# Fitting a nanobody to the helices of a DUF465 protein

The site on this DUF465 domain-containing protein from Pseudomonadota posed a problem of mixed chemistry. Its helices placed leucine, valine and alanine among acidic and basic side chains, so a binder had to cover hydrophobic surface without stranding charges away from water.

Target sequence: MHVEHHSLSNDFPEKQAQLLKLSQEDPTFARKAENYEALSQRIRSLEDGADSATLESLKQEHRVLKEDIARDLKRAAGGSCCGGCCG

Starting nanobody: QVQLVESGGGLVQPGGSLRLSCAASGFTSRIYPMAWFRQAPGKEREGVSWLNIVEGTTTYVDSVKDRFTISRHNANNTVYLQMNMLKPEDTAIYYCAARDSLRDATGAEEYDYWGQGTQVTVSS

Structure prediction before any mutation:
Amino acid sequence: MHVEHHSLSNDFPEKQAQLLKLSQEDPTFARKAENYEALSQRIRSLEDGADSATLESLKQEHRVLKEDIARDLKRAAGGSCCGGCCG
Amino acid sequence: QVQLVESGGGLVQPGGSLRLSCAASGFTSRIYPMAWFRQAPGKEREGVSWLNIVEGTTTYVDSVKDRFTISRHNANNTVYLQMNMLKPEDTAIYYCAARDSLRDATGAEEYDYWGQGTQVTVSS
């Protein structure tokens, strides 16, 4: 079984290492990643005939969460220092 | 800015019915799982009913099954608890709660936002 429902991997293909690291080390990020996948699955299931107000609300939440996750990934990547050379 | 506001509590006779409402506002996510908890005087707070609209699931504690029904209006993020065949032991303050995670959870410690509660009294 693959991690086929990892929508974050598709949306941030160049940040795989940060995705894995934060998901293991940061419980808050892991929660965001889980929510992103749940939202992605629900949006797909609703596209065929769901309440359009609900779908729009879910899409807005998906975008907000994606931007929040992008900020976390950028912080994790940009804040790195090599050992002993930050100083 | 996040608020949960309960309403619909009151005094009712045994066997009667009441419908509680929980209006949610100020959430950045309008799809958070929501639940009802209750606490009677001198007792521990207990979960009553849980609703997760992302997964489309509902759950009830055994003592209220077949008597209580949880429901939600998606457009306004309002959750209801229809309580039928009420008994004196249902007397409690009823709290609406919500959590940031879209996963199901049953324990009160898993819930991040709480209303102030609404009193339900079942007395003859």
């Amino acid at each position: 079984m693959h991690v086929e429902h990892h929508s974050l991997s598709n949306d941030f293909p160049e940040k795989q290492a940060q995705l894995l690291k934060l998901s293991q080390e940061d419980p808050t990020f892991a929660r965001k990643a889980e929510n992103y996948e749940a939202l992605s699955q629900r949006i797909r299931s609703l596209e065929d005939g769901a309440d359009s107000a609900t779908l729009e609300s879910l899409k807005q939440e998906h975008r907000v969460l994606k931007e929040d996750i992008a900020r976390d990934l950028k912080r994790a990547a940009g804040g790195s220092c090599c050992g002993g050379c930050c100083g | 800015q996040v608020q949960l506001v309960e309403s619909g509590g009151g005094l009712v006779q045994p066997g009667g019915s009441l419908r509680l409402s929980c209006a949610a506002s100020g959430f950045t996510s309008r799809i958070y799982p929501m639940a009802w908890f209750r606490q009677a005087p001198g007792k521990e707070r207990e979960g009553v009913s849980w609703l997760n609209i992302v997964e489309g699931t509902t759950t009830y504690v055994d003592s209220v099954k077949d008597r209580f029904t949880i429901s939600r209006h998606n457009a306004n993020n309002t959750v209801y608890l229809q309580m039928n065949m009420l008994k004196p032991e249902d007397t409690a303050i009823y709290y609406c709660a919500a959590r940031d995670s879209l996963r199901d959870a049953t324990g009160a410690e898993e819930y991040d936002y709480w209303g102030q509660g609404t009193q339900v009294t079942v007395s003859s």

Every structure and binding verdict here came from computation, with no experiment behind it. Numbering is sequential along each chain, rather than following an antibody scheme. Each mutant was built on and compared with the parent, meaning the best design up to that point.

## CDR3 along target R31, E34 and N35

When R30S+S101N+R103K was introduced into the starting nanobody, predicted binding declined. Binder R30, in CDR1, had grazed target E61, while S101 and R103 in CDR3 had packed against target R31 and E34. The mutant could not be placed reliably, so its new contacts were unknown.

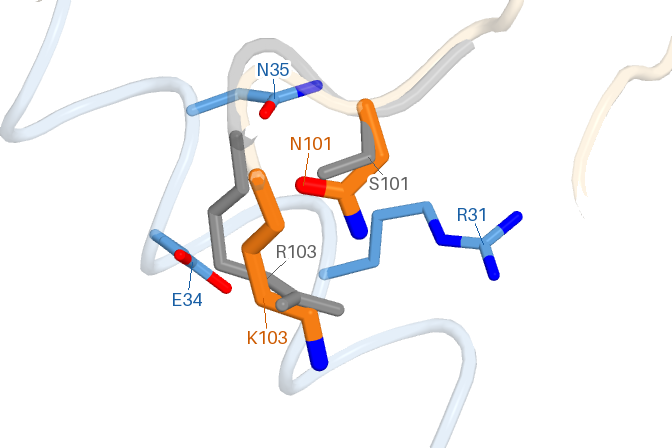
R103K and S101N near target R31, E34 and N35, overlaid on the parent's pose, with old side chains gray, new ones orange and target residues blue. Throughout, dashed lines are the polar contacts of just the one model drawn; only those that persist from model to model count as bonds in the text.

If S101T+R103K went in, binding was also expected to weaken, again without a dependable pose. Both changes were conservative, but threonine adds a branch beside target R31, and lysine lacks the flat guanidinium group that arginine could lay against E34. Either might have mattered.

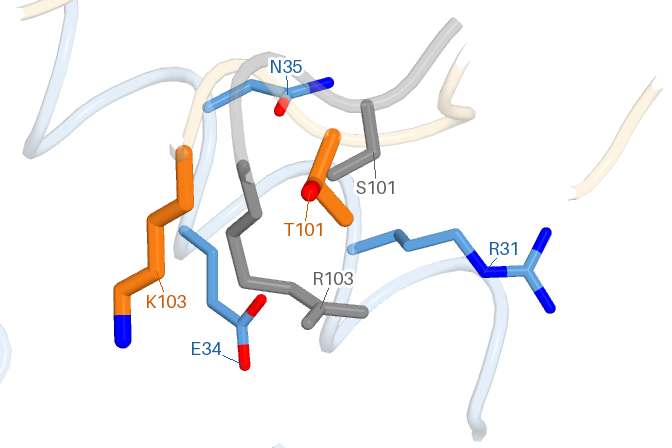
S101T and R103K beside target R31, E34 and N35.

According to the model, S29R+D100N+L102W likely diminished binding. Binder S29 had only brushed target E61, but D100 and L102 had both made backbone hydrogen bonds with target N35, and L102 had packed on N35 and A38. No clear pose emerged. Tryptophan may have been too large there, though it was never tested alone.

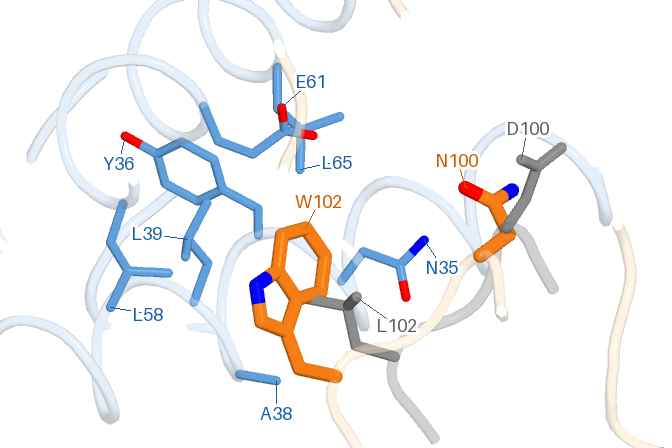
L102W and D100N near target N35, A38 and L39.

## CDR1 and its neighbors along target E61 to D68

The binder with S29T+Y32E was predicted to outbind the parent by a wide margin, and it became the new parent. Where S29 had skimmed target E61, T29 packed against V64 and L65, a sensible setting for threonine's extra methyl group. Binder T28 also gained packing on target D68, and R30 on E61, suggesting that the whole loop had settled closer. Neither tyrosine nor glutamate at binder position 32 held a steady contact, but an indirect effect was possible, so the credit belonged to the pair.

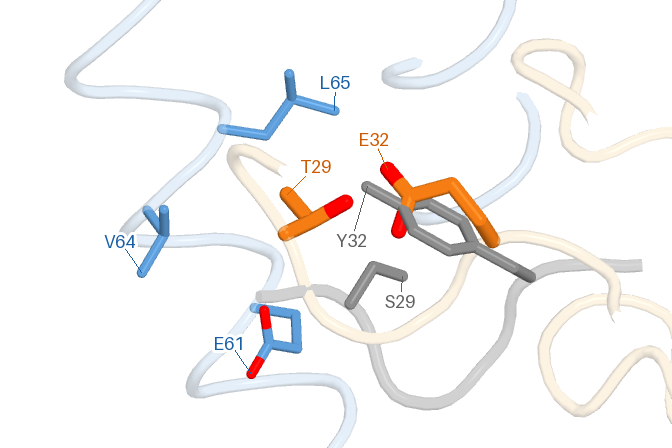
S29T and Y32E with target E61, V64 and L65.

Judged against this parent, T28F+V54M had a much looser predicted hold and no trustworthy pose. Binder T28 had rested on target D68, an unpromising partner for a phenyl ring. V54, in CDR2, had packed on target L39 and R42 and made a backbone hydrogen bond with R42, a close arrangement that the longer methionine may have disturbed.

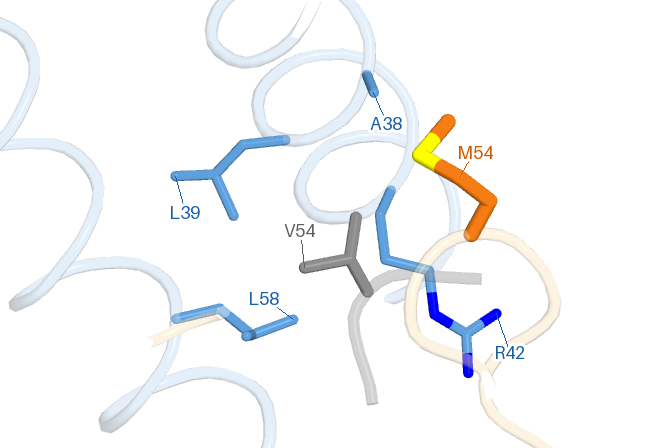
V54M overlaid on the parent's pose, near target A38, L39, R42 and L58.

I31F+R99A against the parent was a large predicted advantage to the parent. Binder I31 had packed between target L39 and E61, whereas R99 had no persistent contact. The mutant found no settled position. Crowding by the ring was one plausible cause, and a loss of loop support from R99 was another.

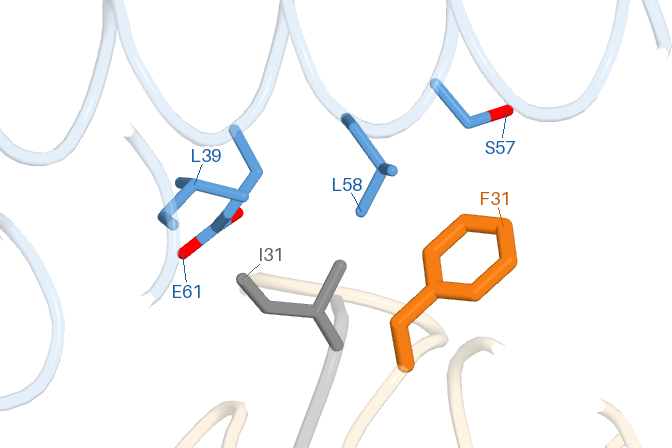
I31F among target L39, S57, L58 and E61.

When R30I+R103G was introduced, modelled binding fell sharply and the pose became uncertain. Binder R30 had packed on target E61 and made a backbone hydrogen bond with it, and isoleucine offered a shorter, uncharged side chain to that acidic neighbor. R103 was no longer in regular contact, but glycine could have made CDR3 more flexible.

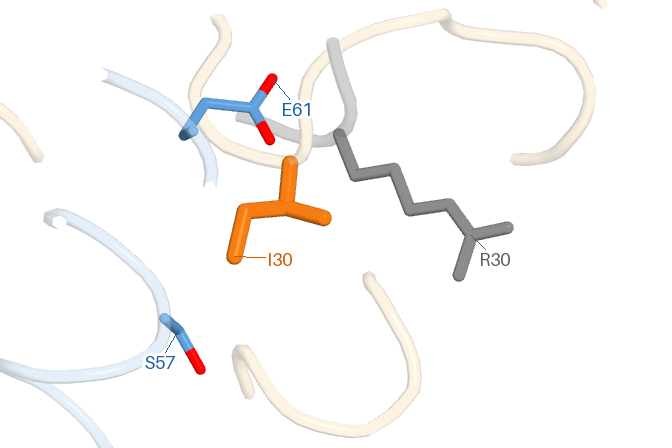
R30I beside target S57 and E61.

With T28W+R30F+E55Q in the binder, binding was expected to weaken greatly. Neither aromatic residue kept a steady contact, so T28's packing on target D68 and R30's interactions with E61 were gone. Binder position 55 lost its slight touch on target R42, and T29 shifted from target L65 to E61. The large rings appeared to suit this acidic stretch poorly.

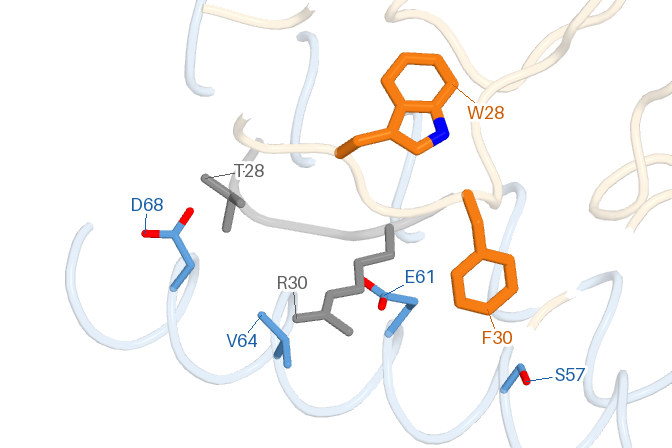
R30F and T28W near target S57, E61, V64 and D68.

## The loops around target N35 and R42

From what the model said, I53E+L102V likely enhanced binding, and it was carried forward. Binder I53 had packed on target L58, whereas E53 made a backbone hydrogen bond with target R42. An acid near arginine was chemically reasonable, although no salt bridge appeared. V102 kept leucine's packing and backbone hydrogen bond at target N35. The new bond in CDR2 may have helped, but the two changes were not separated.

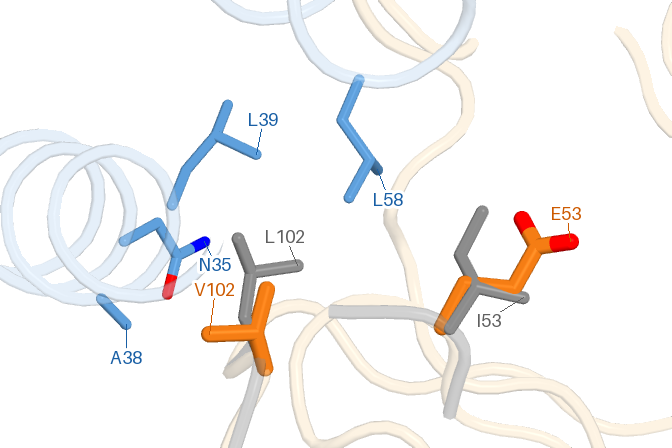
L102V and I53E with target N35, A38, L39 and L58.

The binder with T29S+E55W was predicted to underperform the new parent badly, and it had no reliable pose. Serine removed the methyl group from a residue that had packed on target V64 and L65. Binder E55 had made no lasting contact, but replacing it with tryptophan took away a charge and added considerable bulk to CDR2.

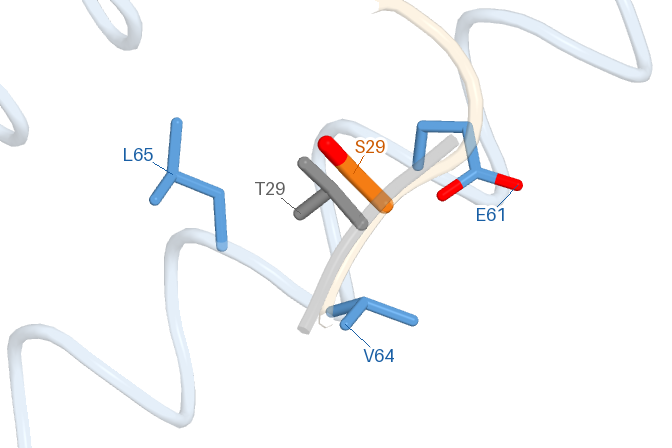
T29S beside target E61, V64 and L65.

Relative to the parent, the modelled hold of R30Y+I31P+V102T was far looser. All three positions had been engaged: binder R30 with target E61, I31 with L39 and E61, and V102 with N35. With no credible pose, the cause stayed open, though proline restricts the backbone and could have bent CDR1 beside R30's hydrogen bond.

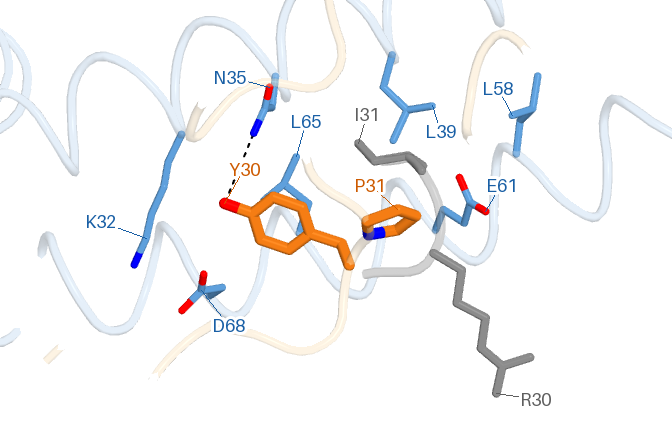
R30Y and I31P near target L39, L58, E61 and L65.

E53Q+D100R+V102F against the parent gave a predicted advantage to the mutant, which took over as parent. F102 kept the packing and backbone hydrogen bond at target N35 and also reached L39, a good hydrophobic partner for its ring.

The other contacts did not explain the gain. Binder D100 had formed a salt bridge with target R31, and R100 put a like charge there instead, while retaining the packing on R31 and the backbone hydrogen bond with N35. Q53 lost the hydrogen bond with target R42 and only skimmed R42 and L58. Binder T29 also let go of target V64 and L65. The added ring packing may have outweighed these losses, but that was an inference.

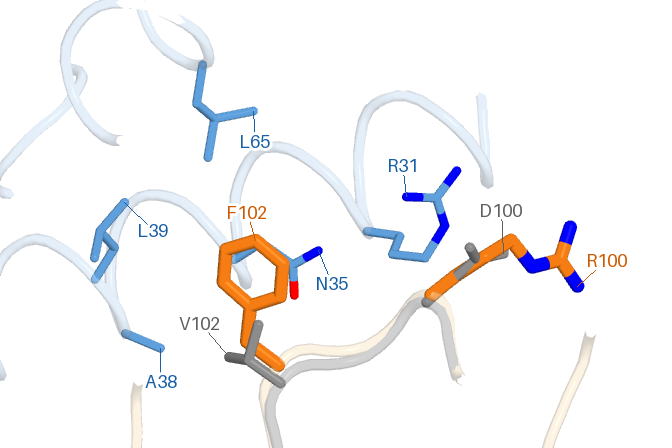
V102F and D100R near target R31, N35, A38 and L39.

## Target L39 and the surrounding rim

When T28D+Q53E+E55L was introduced, predicted binding dropped steeply, leaving no convincing pose. Aspartate put a negative charge where binder T28 had packed on target D68, so repulsion was a reasonable suspicion. Q53 and E55 had both lain at the fringe of target R42, and an earlier parent had accommodated E53.

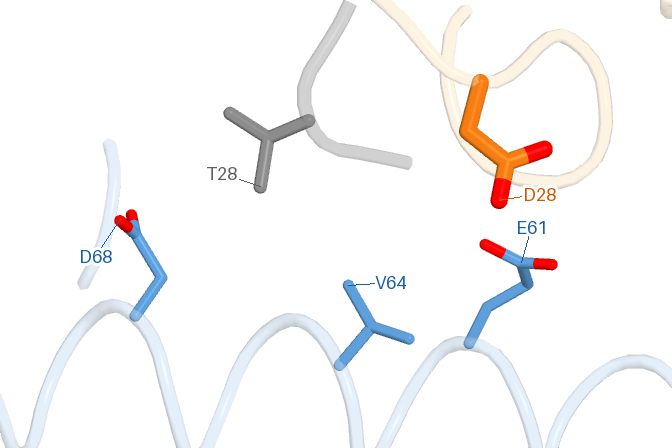
T28D overlaid on the parent's pose, near target E61, V64 and D68.

If I31F+F102V went in, binding was expected to weaken severely, and the mutant could not be positioned with confidence. Binder I31 had packed on target L39, L58 and E61, and F102 on N35 and L39, so both changes affected the cover over L39. Valine had worked at 102 in an earlier parent, whereas both mutants carrying F31 fared very poorly. That hinted at a space better shaped for isoleucine.

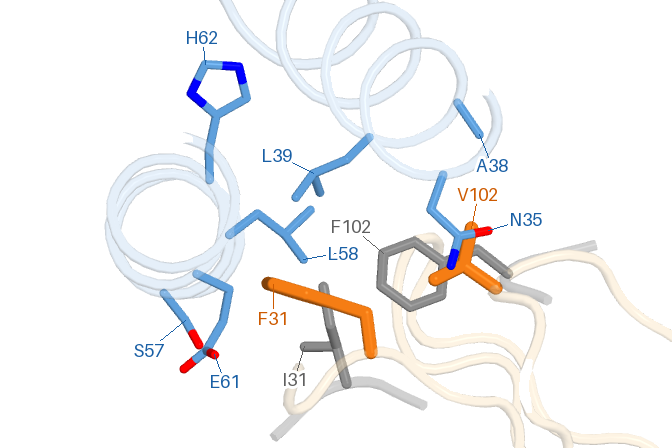
I31F and F102V overlaid on the parent's pose, around target N35, L39, L58 and E61.

The model indicated that R30H+V54Y+G56H likely reduced binding a great deal, with no firm pose. Histidine shortened the residue lying against target E61. Tyrosine enlarged binder V54, which had fitted against target A38 and L39 while making its backbone hydrogen bond with R42. G56 had only just reached R42, and adding a side chain there may have crowded CDR2 further.

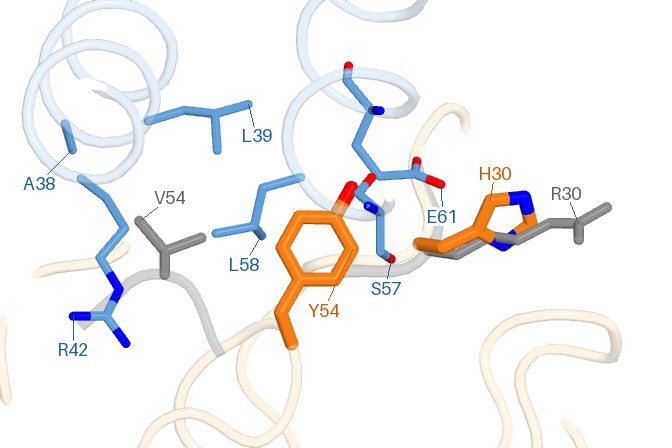
V54Y and R30H overlaid on the parent's pose, near target A38, L39, R42 and E61.

The binder with V54D+F102N was predicted to fall far short of the parent. Both original side chains had packed on target L39, and both replacements were polar. No stable placement was found. Aspartate might have looked attractive near target R42, but burying it against A38 and L39 would probably have carried a heavy desolvation cost.

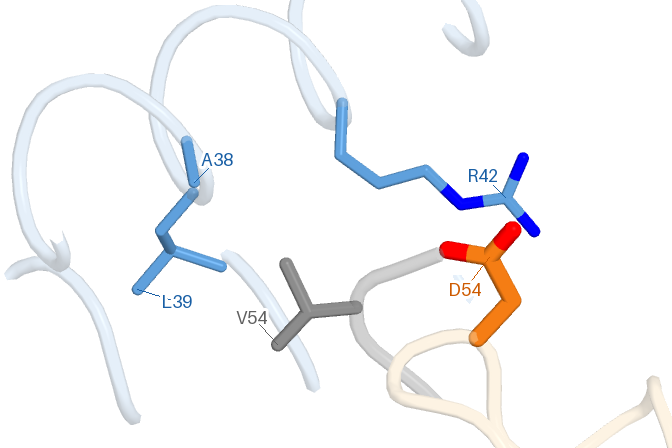
V54D overlaid on the parent's pose, beside target A38, L39 and R42.

Compared with the parent, T28H+F102H had a much weaker computed grip and an unresolved pose. Histidine was bulkier than the threonine that had rested on target D68. At binder position 102 it preserved a ring, but a smaller, more polar one that was presumably a poorer match for target L39.

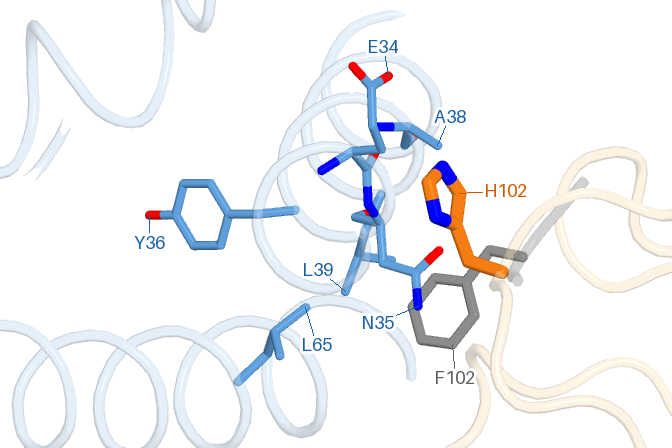
F102H overlaid on the parent's pose, near target N35, A38 and L39.

Q53M+V54Y+R100Y against the parent came out heavily in the parent's favor in the prediction. Tyrosine removed the like-charge pairing of binder R100 with target R31, but no usable pose showed whether the bond with N35 survived. Q53 had been peripheral, while V54Y again put a large ring where valine had met target A38 and L39.

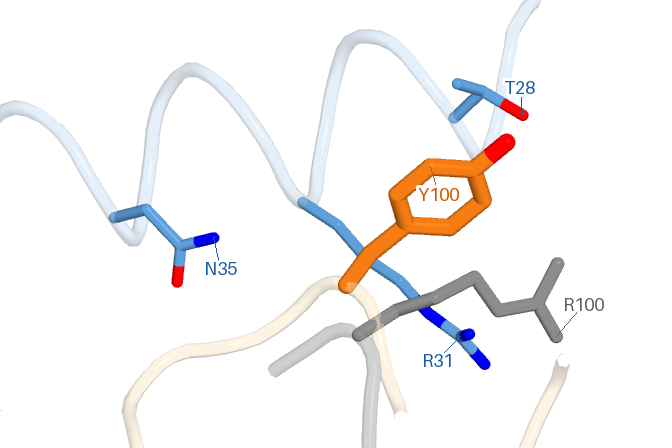
R100Y near the target's T28, R31 and N35.

When R100G+F102L was introduced, predicted binding declined markedly. Both positions kept their backbone hydrogen bonds with target N35, but G100 no longer packed on target R31, and L102 packed on N35 without reaching L39. Binder R30 also lost its packing on target E61, while V54 gained some on R42. Keeping the hydrogen bonds and removing the like charge apparently could not make up for the lost side-chain packing.

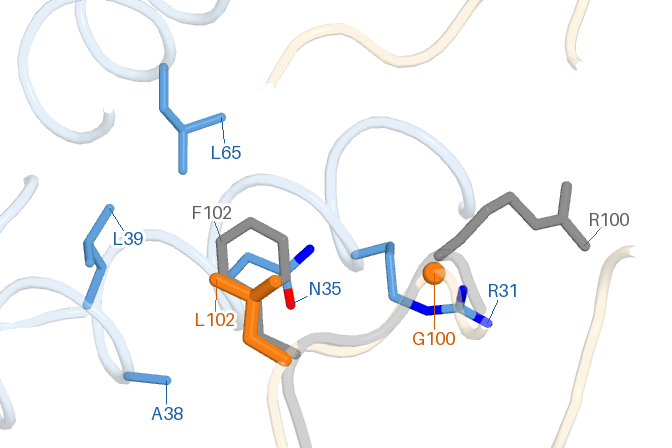
F102L and R100G near target R31, N35, A38 and L39.

## The interface as a whole

The best design was the parent established by E53Q+D100R+V102F. It differed from the start by S29T+Y32E+I53Q+D100R+L102F, had a confidently modelled interface and was predicted to bind far better.

Final nanobody: QVQLVESGGGLVQPGGSLRLSCAASGFTTRIEPMAWFRQAPGKEREGVSWLNQVEGTTTYVDSVKDRFTISRHNANNTVYLQMNMLKPEDTAIYYCAARRSFRDATGAEEYDYWGQGTQVTVSS

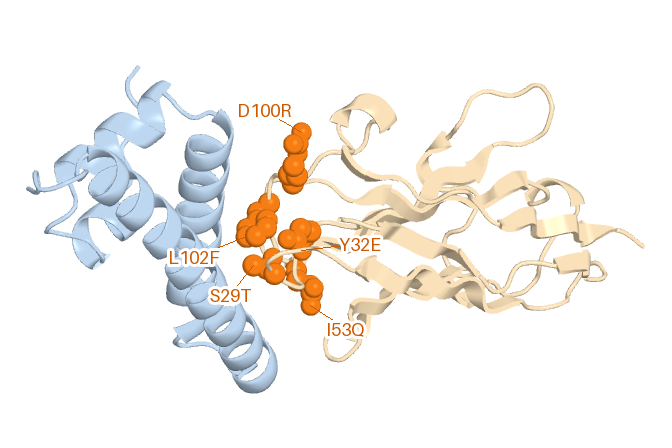
The final complex, with the target pale blue, the binder pale orange and the side chains that differ from the start shown as orange spheres.

The predictions favored hydrophobic cover around target L39, supplied by all three loops. Binder I31 also reached target L58 and E61, compact V54 fitted beside A38, and the larger F102 spanned N35 and L39. Backbone hydrogen bonds surrounded this patch, linking binder R30 to target E61, V54 to R42, and positions 100 and 102 to N35. Framework N74 added a hydrogen bond to target S57.

At the edges, the predictions favored a small, neutral threonine at binder position 28 against target D68 and a long arginine at 30 against E61. Position 100 seemed to need a side chain that packed on target R31, with a salt bridge being optional. T29 and E32 arrived together in the largest gain and were worth keeping, although neither held a steady contact in the final model.

The predictions disfavored mutants with rings at binder positions 28, 30, 31 or 54, acids at 28 or 54, polar residues at 102, or glycine at 100. Every mutant combined several changes, so these were patterns to guide a design rather than proven effects of single residues.